# Nanobody mutations against a DUF551 domain-containing protein

The target is a DUF551 domain-containing protein from Hyphomicrobiales.

Target sequence: MPERQPITTAPKDGSRVTVYWTDGDGVMNESLARWDAGDRAWWAYTDSRTQKKIEPTSWRPASSDDEEE

Starting nanobody, numbered sequentially: QVQLQESGGGLVQAGGSLRLSCAASERISSDYIMGWFRQGPGKEREFAAAINWSGLMKYYADSVKGRFTISRDNDKNTVYLQMNSLKPDDTAVYYCAAINPRYEDSLTRPENYVYWGQGTQVTVSS

Structure prediction before any mutation:
């Protein structure tokens, strides 16, 4: 069972972690993400060259499977 | 014509696990969001999970979050649904489907999916 924690406990050092957020239709999103100190925001990877700004609510440490695309 | 074929369904006791596979006949999985829907007895087909073309974005219905894990192997044109902690309410025919990425904000709507598999039965006994 992955140990999810509130996003407030997540590292904000730019390291990659797995994050979670829910859309308005009740779909839970999961993605590898990083904190960007300049934007003061979380960015989720959609592919190797594309990221999008998101507002996650929880996180867990990334596994080796999460860090390979 | 792209074809999707599910496999891995069966009978399992509550609390058990099953892994479903969806093989595509072509490289469709590299260009589409791939999803799983399920239809239980007397119910409408409902969204369960999806995964984007790169595998880095994953989407889960509230009813399966924390229990189901979606993954993909683009070299094999195959998507997987690992189902853990199964409950009798998970009993359904499970369908693999493909949708254009432009519908990423409406993945729960089955009418937007352009390719569908034939389905595989999952039965969870109490």
């Amino acid at each position: 069972m992955p140990e999810r924690q509130p996003i407030t406990t997540a590292p904000k050092d730019g390291s990659r972690v797995t994050v979670y957020w829910t859309d308005g239709d009740g779909v839970m999103n999961e993605s590898l993400a990083r904190w960007d100190a300049g934007d003061r925001a979380w960015w989720a990877y959609t592919d190797s060259r594309t990221q999008k700004k998101i507002e996650p609510t929880s996180w867990r440490p990334a596994s080796s499977d999460d860090e390979e695309e | 014509q792209v074809q999707l074929q599910e496999s891995g369904g069966g009978l399992v006791q509550a609390g058990g696990s099953l892994r479903l596979s969806c093989a595509a006949s072509e490289r469709i999985s590299s260009d589409y969001i791939m999803g799983w829907f399920r239809q239980g007895p007397g119910k409408e087909r409902e969204f369960a999970a999806a995964i984007n073309w790169s595998g880095l974005m994953k989407y889960y219905a509230d009813s399966v979050k924390g229990r189901f894990t979606i993954s993909r192997d683009n070299d094999k044109n195959t998507v997987y649904l690992q189902m853990n902690s199964l409950k009798p309410d998970d009993t359904a025919v499970y369908y693999c489907a493909a949708i254009n990425p432009r519908y990423e904000d409406s993945l729960t709507r089955p009418e937007n999916y352009v390719y569908w598999g034939q389905g595989t039965q999952v039965t969870v006994s109490s």

All structures and binding effects here are predictions from computer models, not measurements.

## Trial 1: W53->S/R102->K/D105->G

Q: In the binder, CDR2's W53 hydrogen-bonds to target D47. In CDR3, R102 has no steady contact and D105 grazes target D25. How do these mutations fare?

A: They are expected to hurt, so the starting design remains the baseline. None of the new residues holds a contact, and binder E104 loses its salt bridge to target K52. Those losses may explain the decline.

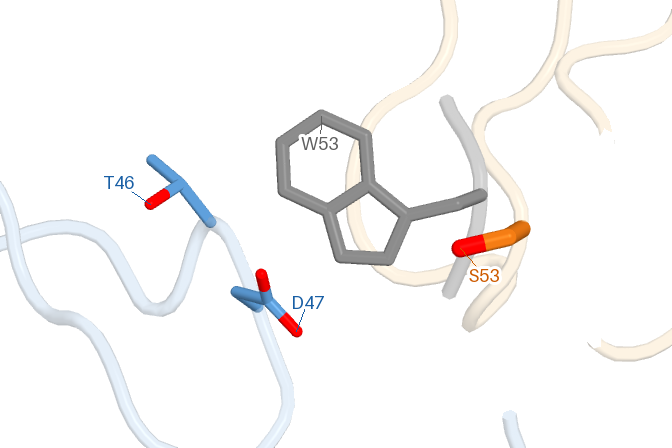
W53->S near target T46 and D47, with the old side chain gray, the new one orange and target residues blue. Only one of the repeated predictions is pictured each time, with dashes for its possible hydrogen bonds; some don't hold up in repeat predictions, and the text doesn't count them.

## Trial 2: P101->K/R102->K/P110->T

Q: None of these CDR3 residues steadily touches the target. Does replacing them matter?

A: The change is predicted to be beneficial and becomes the baseline. The new residues make no steady contacts either, but binder S54 gains a backbone hydrogen bond with target E69 while binder W53 loses its bond to target D47. Added positive charge may suit this acidic target.

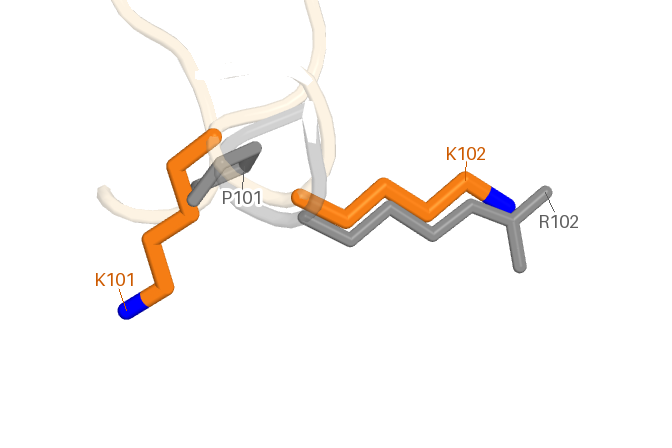
P101->K and R102->K, with no target residue close enough to draw.

## Trial 3: N52->L/S54->F/Y59->F

Q: In CDR2, N52 and S54 hydrogen-bond to the target's T46 backbone, S54 also contacts target D47 and E69, and Y59 rests against target V27 and N29. What do hydrophobic replacements do?

A: They are predicted to be deleterious, and the baseline stands. F59 preserves the tyrosine's contacts, but L52 only presses against target D47 and F54 hardly engages. Lost hydrogen bonds are the likely cost.

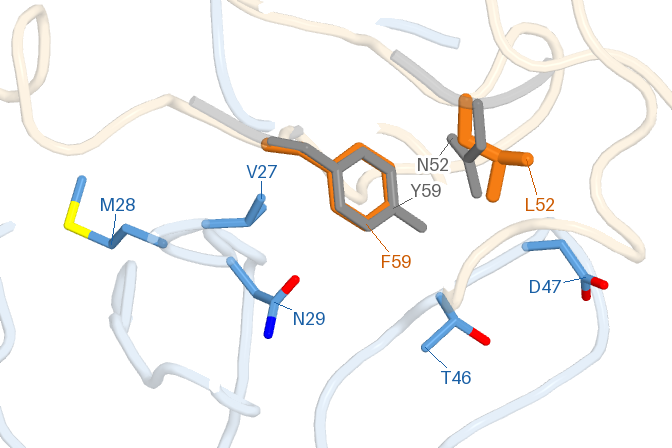
Y59->F and N52->L with target V27, N29, T46 and D47.

## Trial 4: Y59->N/D105->S/S106->P

Q: Binder Y59 lies against target V27 and N29, while binder D105 and S106 brush target D25. What follows from changing them?

A: This is expected to hurt badly and is dropped. No reliable binding pose emerges. Removing the aromatic ring or stiffening CDR3 with proline could be responsible.

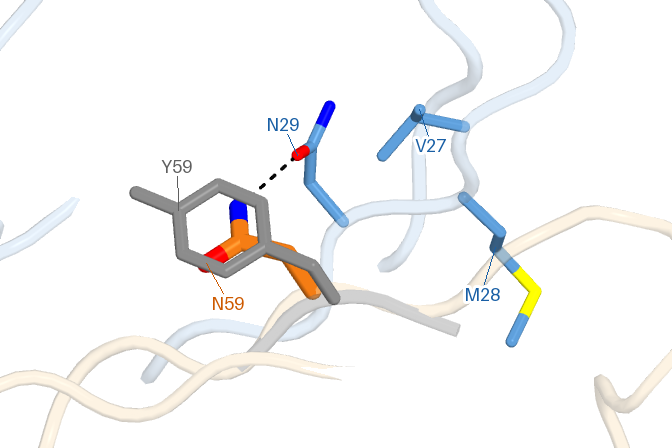
Y59->N with target V27, M28 and N29.

## Trial 5: L56->I/D105->V

Q: CDR2's L56 nestles against target Y45, T46, D47, E67 and E68, and its backbone bonds to target S31. Binder D105 skims target D25. How do beta-branched replacements fare?

A: The pair is predicted to be strongly deleterious and is discarded. The model cannot place the binder with confidence. Isoleucine may fit the leucine's site poorly, though the valine could also contribute.

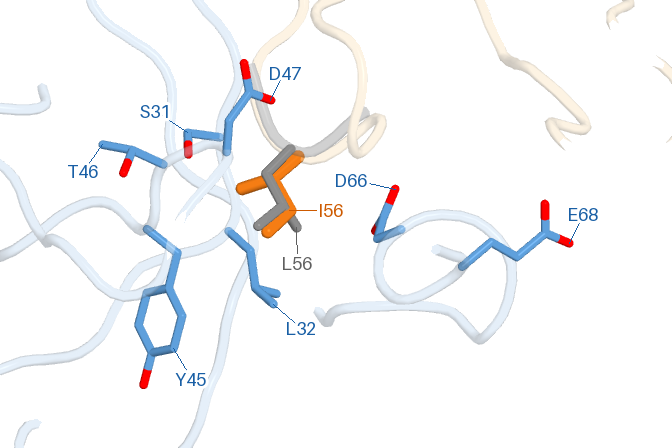
L56->I with target S31, Y45, T46, D47 and E68.

## Trial 6: N100->H/D105->G

Q: In CDR3, N100 has no steady contact and D105 only grazes target D25. What is the effect?

A: These mutations are expected to help and join the baseline. Both positions stay peripheral, while binder K58 gains a hydrogen bond to the target's D65 backbone. The effect is probably indirect.

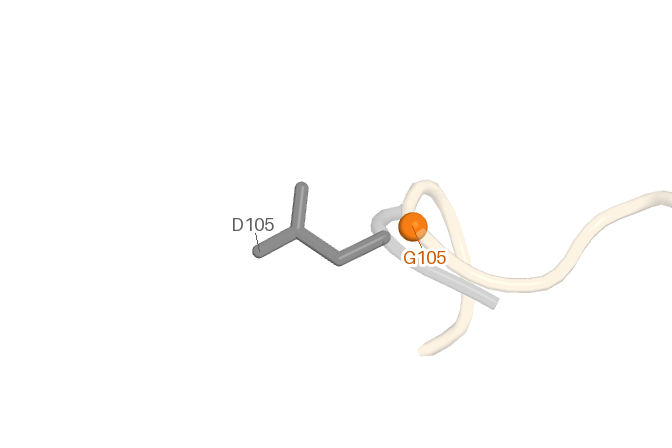
D105->G, with no target residue within drawing range.

## Trial 7: N52->G/K58->F/Y59->L

Q: Binder N52 bonds to target T46, and Y59 covers target V27 and N29. CDR2's K58 pairs backbones with target E30, leans on it and bonds to target D65. What happens on replacing them?

A: The set is expected to hurt severely, so the baseline stays. No dependable pose is found, perhaps because several anchors change together.

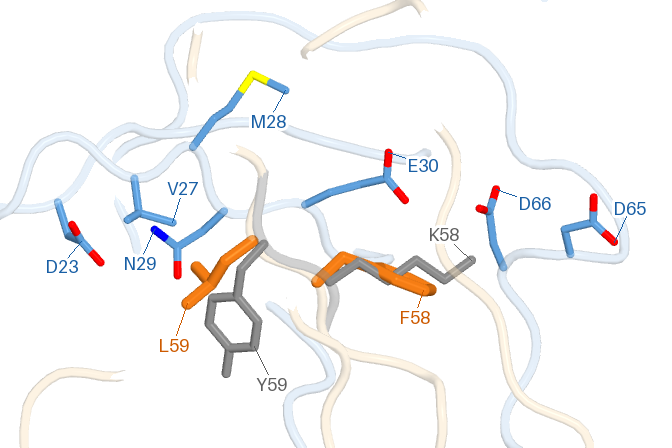
K58->F and Y59->L overlaid on the baseline pose, with target V27, N29, E30 and D65.

## Trial 8: N52->S/L56->H/T108->D

Q: Binder N52 bonds to target T46, L56 contacts target S31, Y45 to D47 and E68, and CDR3's T108 brushes target D25 and V27. How does this polar set do?

A: It is predicted to be highly deleterious and is not kept. D108 meets target V27 and H56 bonds to the target's S48 backbone, but H56 leaves target Y45 and S52 has no steady partner. Bonds to target D65 and E69 also vanish, apparently outweighing the gains.

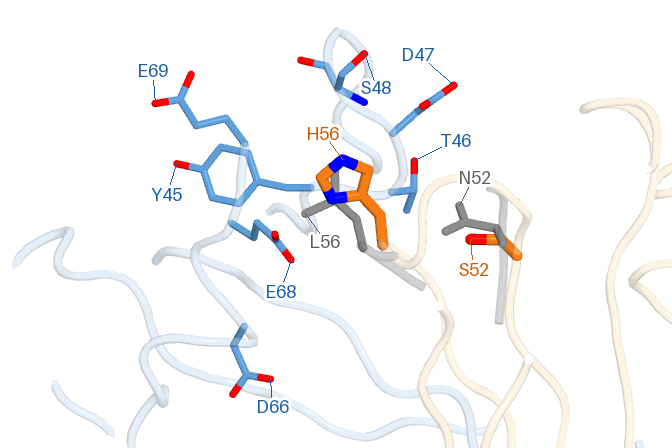
L56->H and N52->S with target Y45, T46, D47 and S48.

## Trial 9: W53->R/S106->K

Q: Binder W53 now only skims target E69, and CDR3's S106 skims target D25. What do basic side chains bring?

A: They are predicted to be beneficial and are carried forward. The contacts are unchanged and do not explain the gain. Longer-range attraction to the acidic surface is plausible.

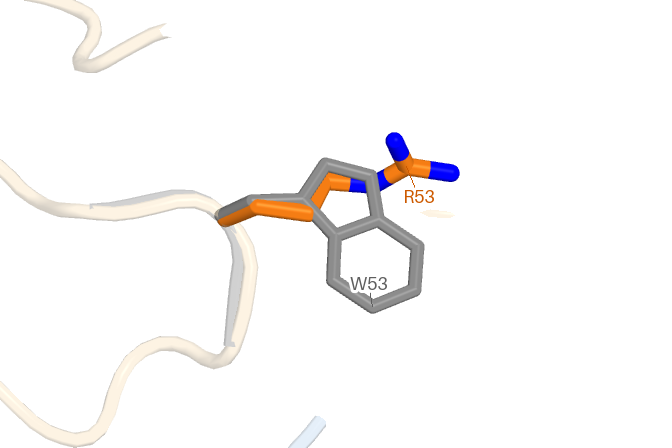
W53->R, with no target residue near enough to show.

## Trial 10: S54->G/Y59->N

Q: Binder S54 hydrogen-bonds to target D47 and E69 and touches E68, while binder Y59 sits on target V27 and N29. What does shrinking both do?

A: It is expected to hurt greatly, leaving the baseline in place. The pose becomes uncertain, possibly because the serine hydroxyl and aromatic ring both help position CDR2.

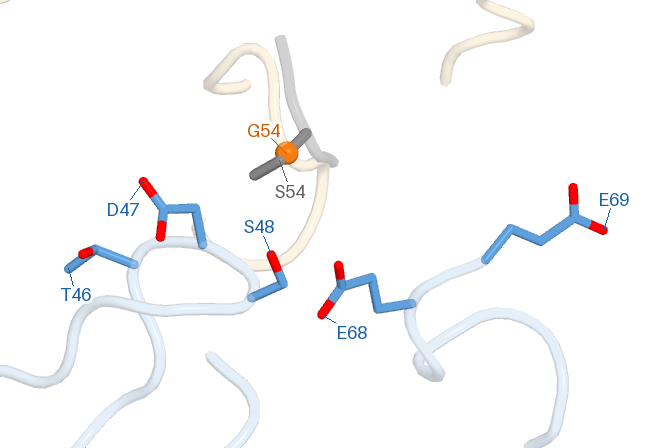
S54->G with target D47, E68 and E69.

## Trial 11: K102->R/K106->S

Q: Binder K102 has no steady contact, and K106 grazes target D25. What if both revert?

A: Reversion is predicted to be strongly deleterious and is rejected. Neither restored residue holds a contact. Binder R53 and K58 gain salt bridges to target D47 and E30, but contacts with target D65, E68 and E69 disappear. The CDR3 lysines may indirectly help retain this acidic tail.

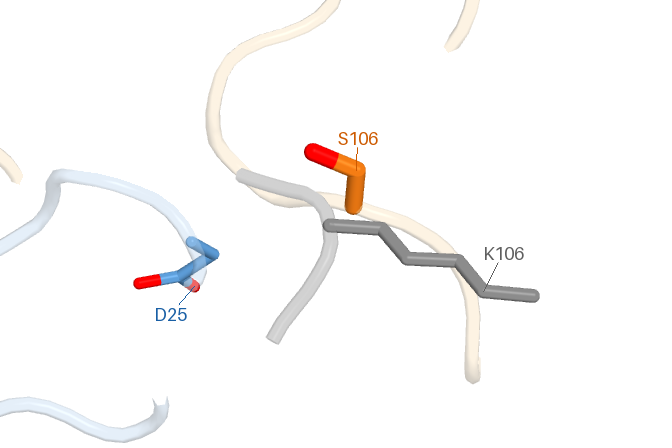
K106->S with target D25.

## Trial 12: L56->F/Y59->N/R109->S

Q: Binder L56 contacts target S31, Y45 to D47 and E68, Y59 meets target V27 and N29, and CDR3's R109 brushes target D25. How does this combination fare?

A: It is expected to hurt considerably, and the baseline holds. F56 reaches target L32, S48 and E67, and N59 hydrogen-bonds to target N29 but leaves V27. S109 has no steady partner, and binder S54 releases target E68 and E69. The new contacts seemingly cannot offset the losses.

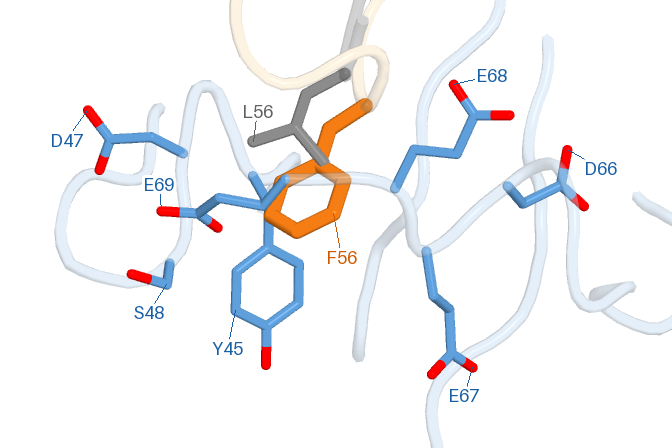
L56->F with target Y45, D47, S48 and E67.

## Trial 13: R53->A/G105->N

Q: Binder R53 lightly touches target E69, and G105 skims target D23 and D25. What do alanine and asparagine do?

A: They are predicted to be deleterious and are left out. A53 makes no steady contact, and N105 only grazes target D25. Binder E104 regains its salt bridge to target K52, but binder S54 loses its bond to target D47, possibly the greater effect.

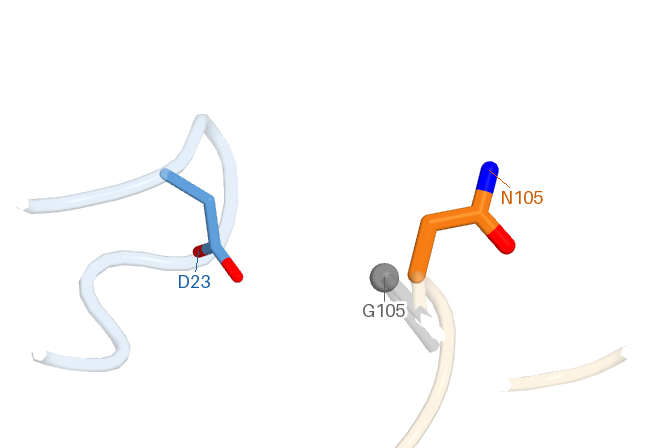
G105->N with target D23.

## Trial 14: N52->H/K58->Y

Q: Binder N52 bonds to target T46, and K58 engages target E30 and D65. What is the effect of rings here?

A: They are expected to hurt badly, so nothing is adopted. No trustworthy pose results. Histidine may not reproduce the asparagine's bond, and tyrosine removes a positive charge beside acidic residues.

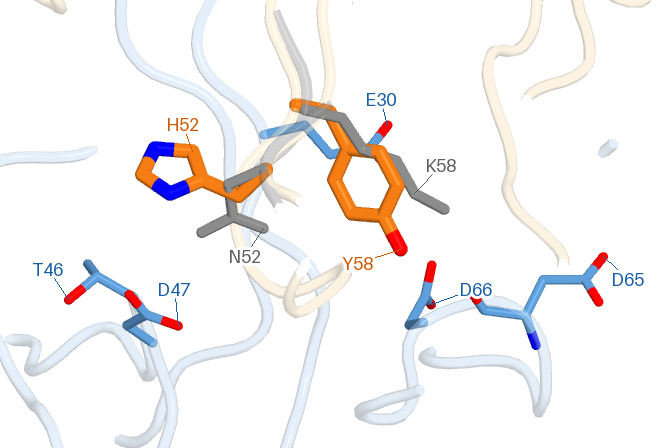
K58->Y and N52->H overlaid on the baseline pose, with target E30, T46, D47 and D65.

## Trial 15: S54->F/G105->P

Q: Binder S54 engages target D47, E68 and E69, while G105 brushes target D23 and D25. How do phenylalanine and proline fare?

A: The pair is predicted to be highly deleterious and is set aside. F54 lies against target D47 and S48 without hydrogen bonds, and P105 has no steady contact. The bulky ring may displace the target's tail.

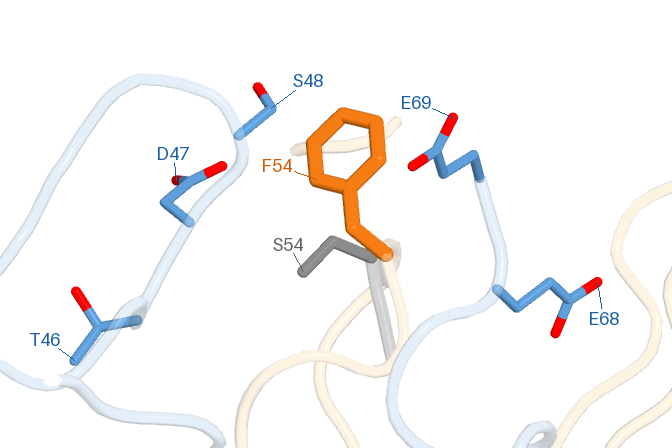
S54->F with target D47, S48, E68 and E69.

## Trial 16: N52->G/L56->M

Q: Binder N52 bonds to target T46, and L56 contacts target S31, Y45 to D47 and E68. What do more flexible residues do?

A: They are expected to hurt greatly, and the baseline remains. G52 makes no steady contact, while M56 gains target L32 but leaves T46 and E68. Binder S54 trades its bonds to target D47 and E69 for one to T46, suggesting a less favorable loop arrangement.

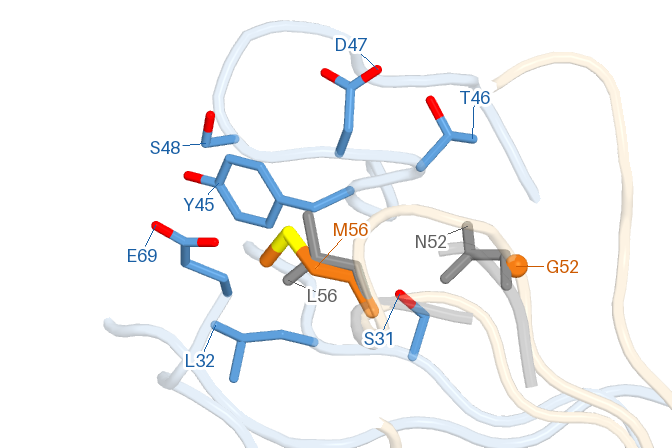
L56->M and N52->G with target L32, Y45, T46 and D47.

## Trial 17: N52->S/R109->H

Q: Binder N52 bonds to the target's T46 backbone, and R109 grazes target D25. What do shorter polar residues do?

A: The prediction is strongly deleterious, so they are dropped. S52 scarcely reaches target T46, H109 has no steady contact, and binder S54 loses its bond to target D47. Serine is probably too short, though the lost arginine charge may also matter.

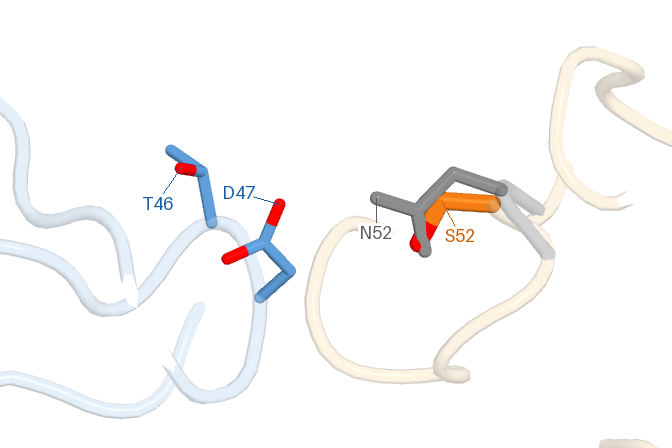
N52->S with target T46 and D47.

## Trial 18: R53->W/G105->D

Q: Binder R53 skims target E69, and G105 skims target D23 and D25. What if both revert?

A: This is predicted to be neutral, and the baseline is retained. W53 and D105 remain peripheral, grazing target E69 and D25. Their earlier partners, N100->H and S106->K, may therefore have driven those predicted gains.

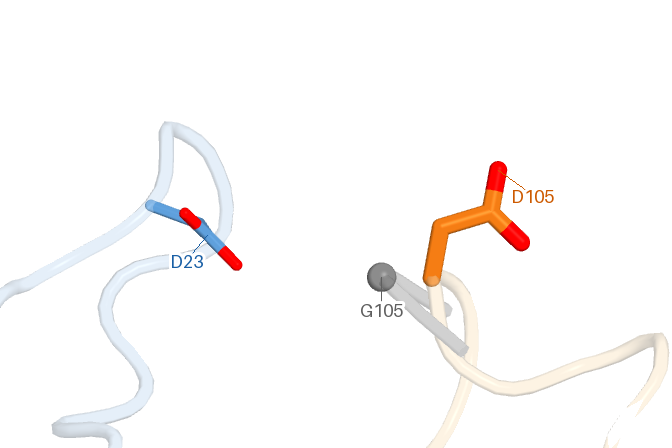
G105->D with target D23.

## The final design

The best design, from trial 9, carries W53->R/N100->H/P101->K/R102->K/D105->G/S106->K/P110->T. It has a confidently modelled interface and is predicted to bind far better than the start.

Final sequence: QVQLQESGGGLVQAGGSLRLSCAASERISSDYIMGWFRQGPGKEREFAAAINRSGLMKYYADSVKGRFTISRDNDKNTVYLQMNSLKPDDTAVYYCAAIHKKYEGKLTRTENYVYWGQGTQVTVSS

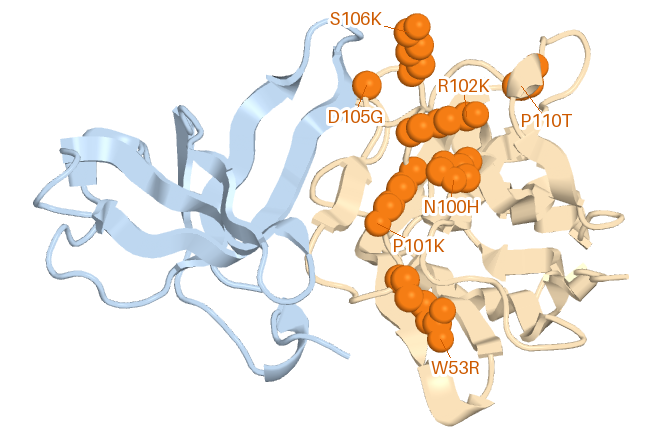
The final complex, with the target pale blue, the binder pale orange and mutated side chains as orange spheres.

## What this target wants from a binder

The predictions favor preserving CDR2 and the neighboring framework. Binder K58 and Y60 pair backbones with target E30 and M28, binder F47 and Y59 cover target V27, and binder M57 rests against target W21, N29 and T46.

The favored side chains are asparagine at binder position 52 for the target's T46 backbone, serine at 54 for target D47, leucine at 56 against target Y45 to D47, lysine at 58 near target E30 and D65, and an aromatic ring at 59. Position 53 accepts arginine or tryptophan. Predicted gains come from the periphery, chiefly CDR3, where added lysines may complement the acidic target.

The models disfavor replacing binder N52 or L56, putting bulk at 54, or removing K58's charge or Y59's ring, even when new contacts appear. Every trial combines mutations, so these single-position preferences remain inferences.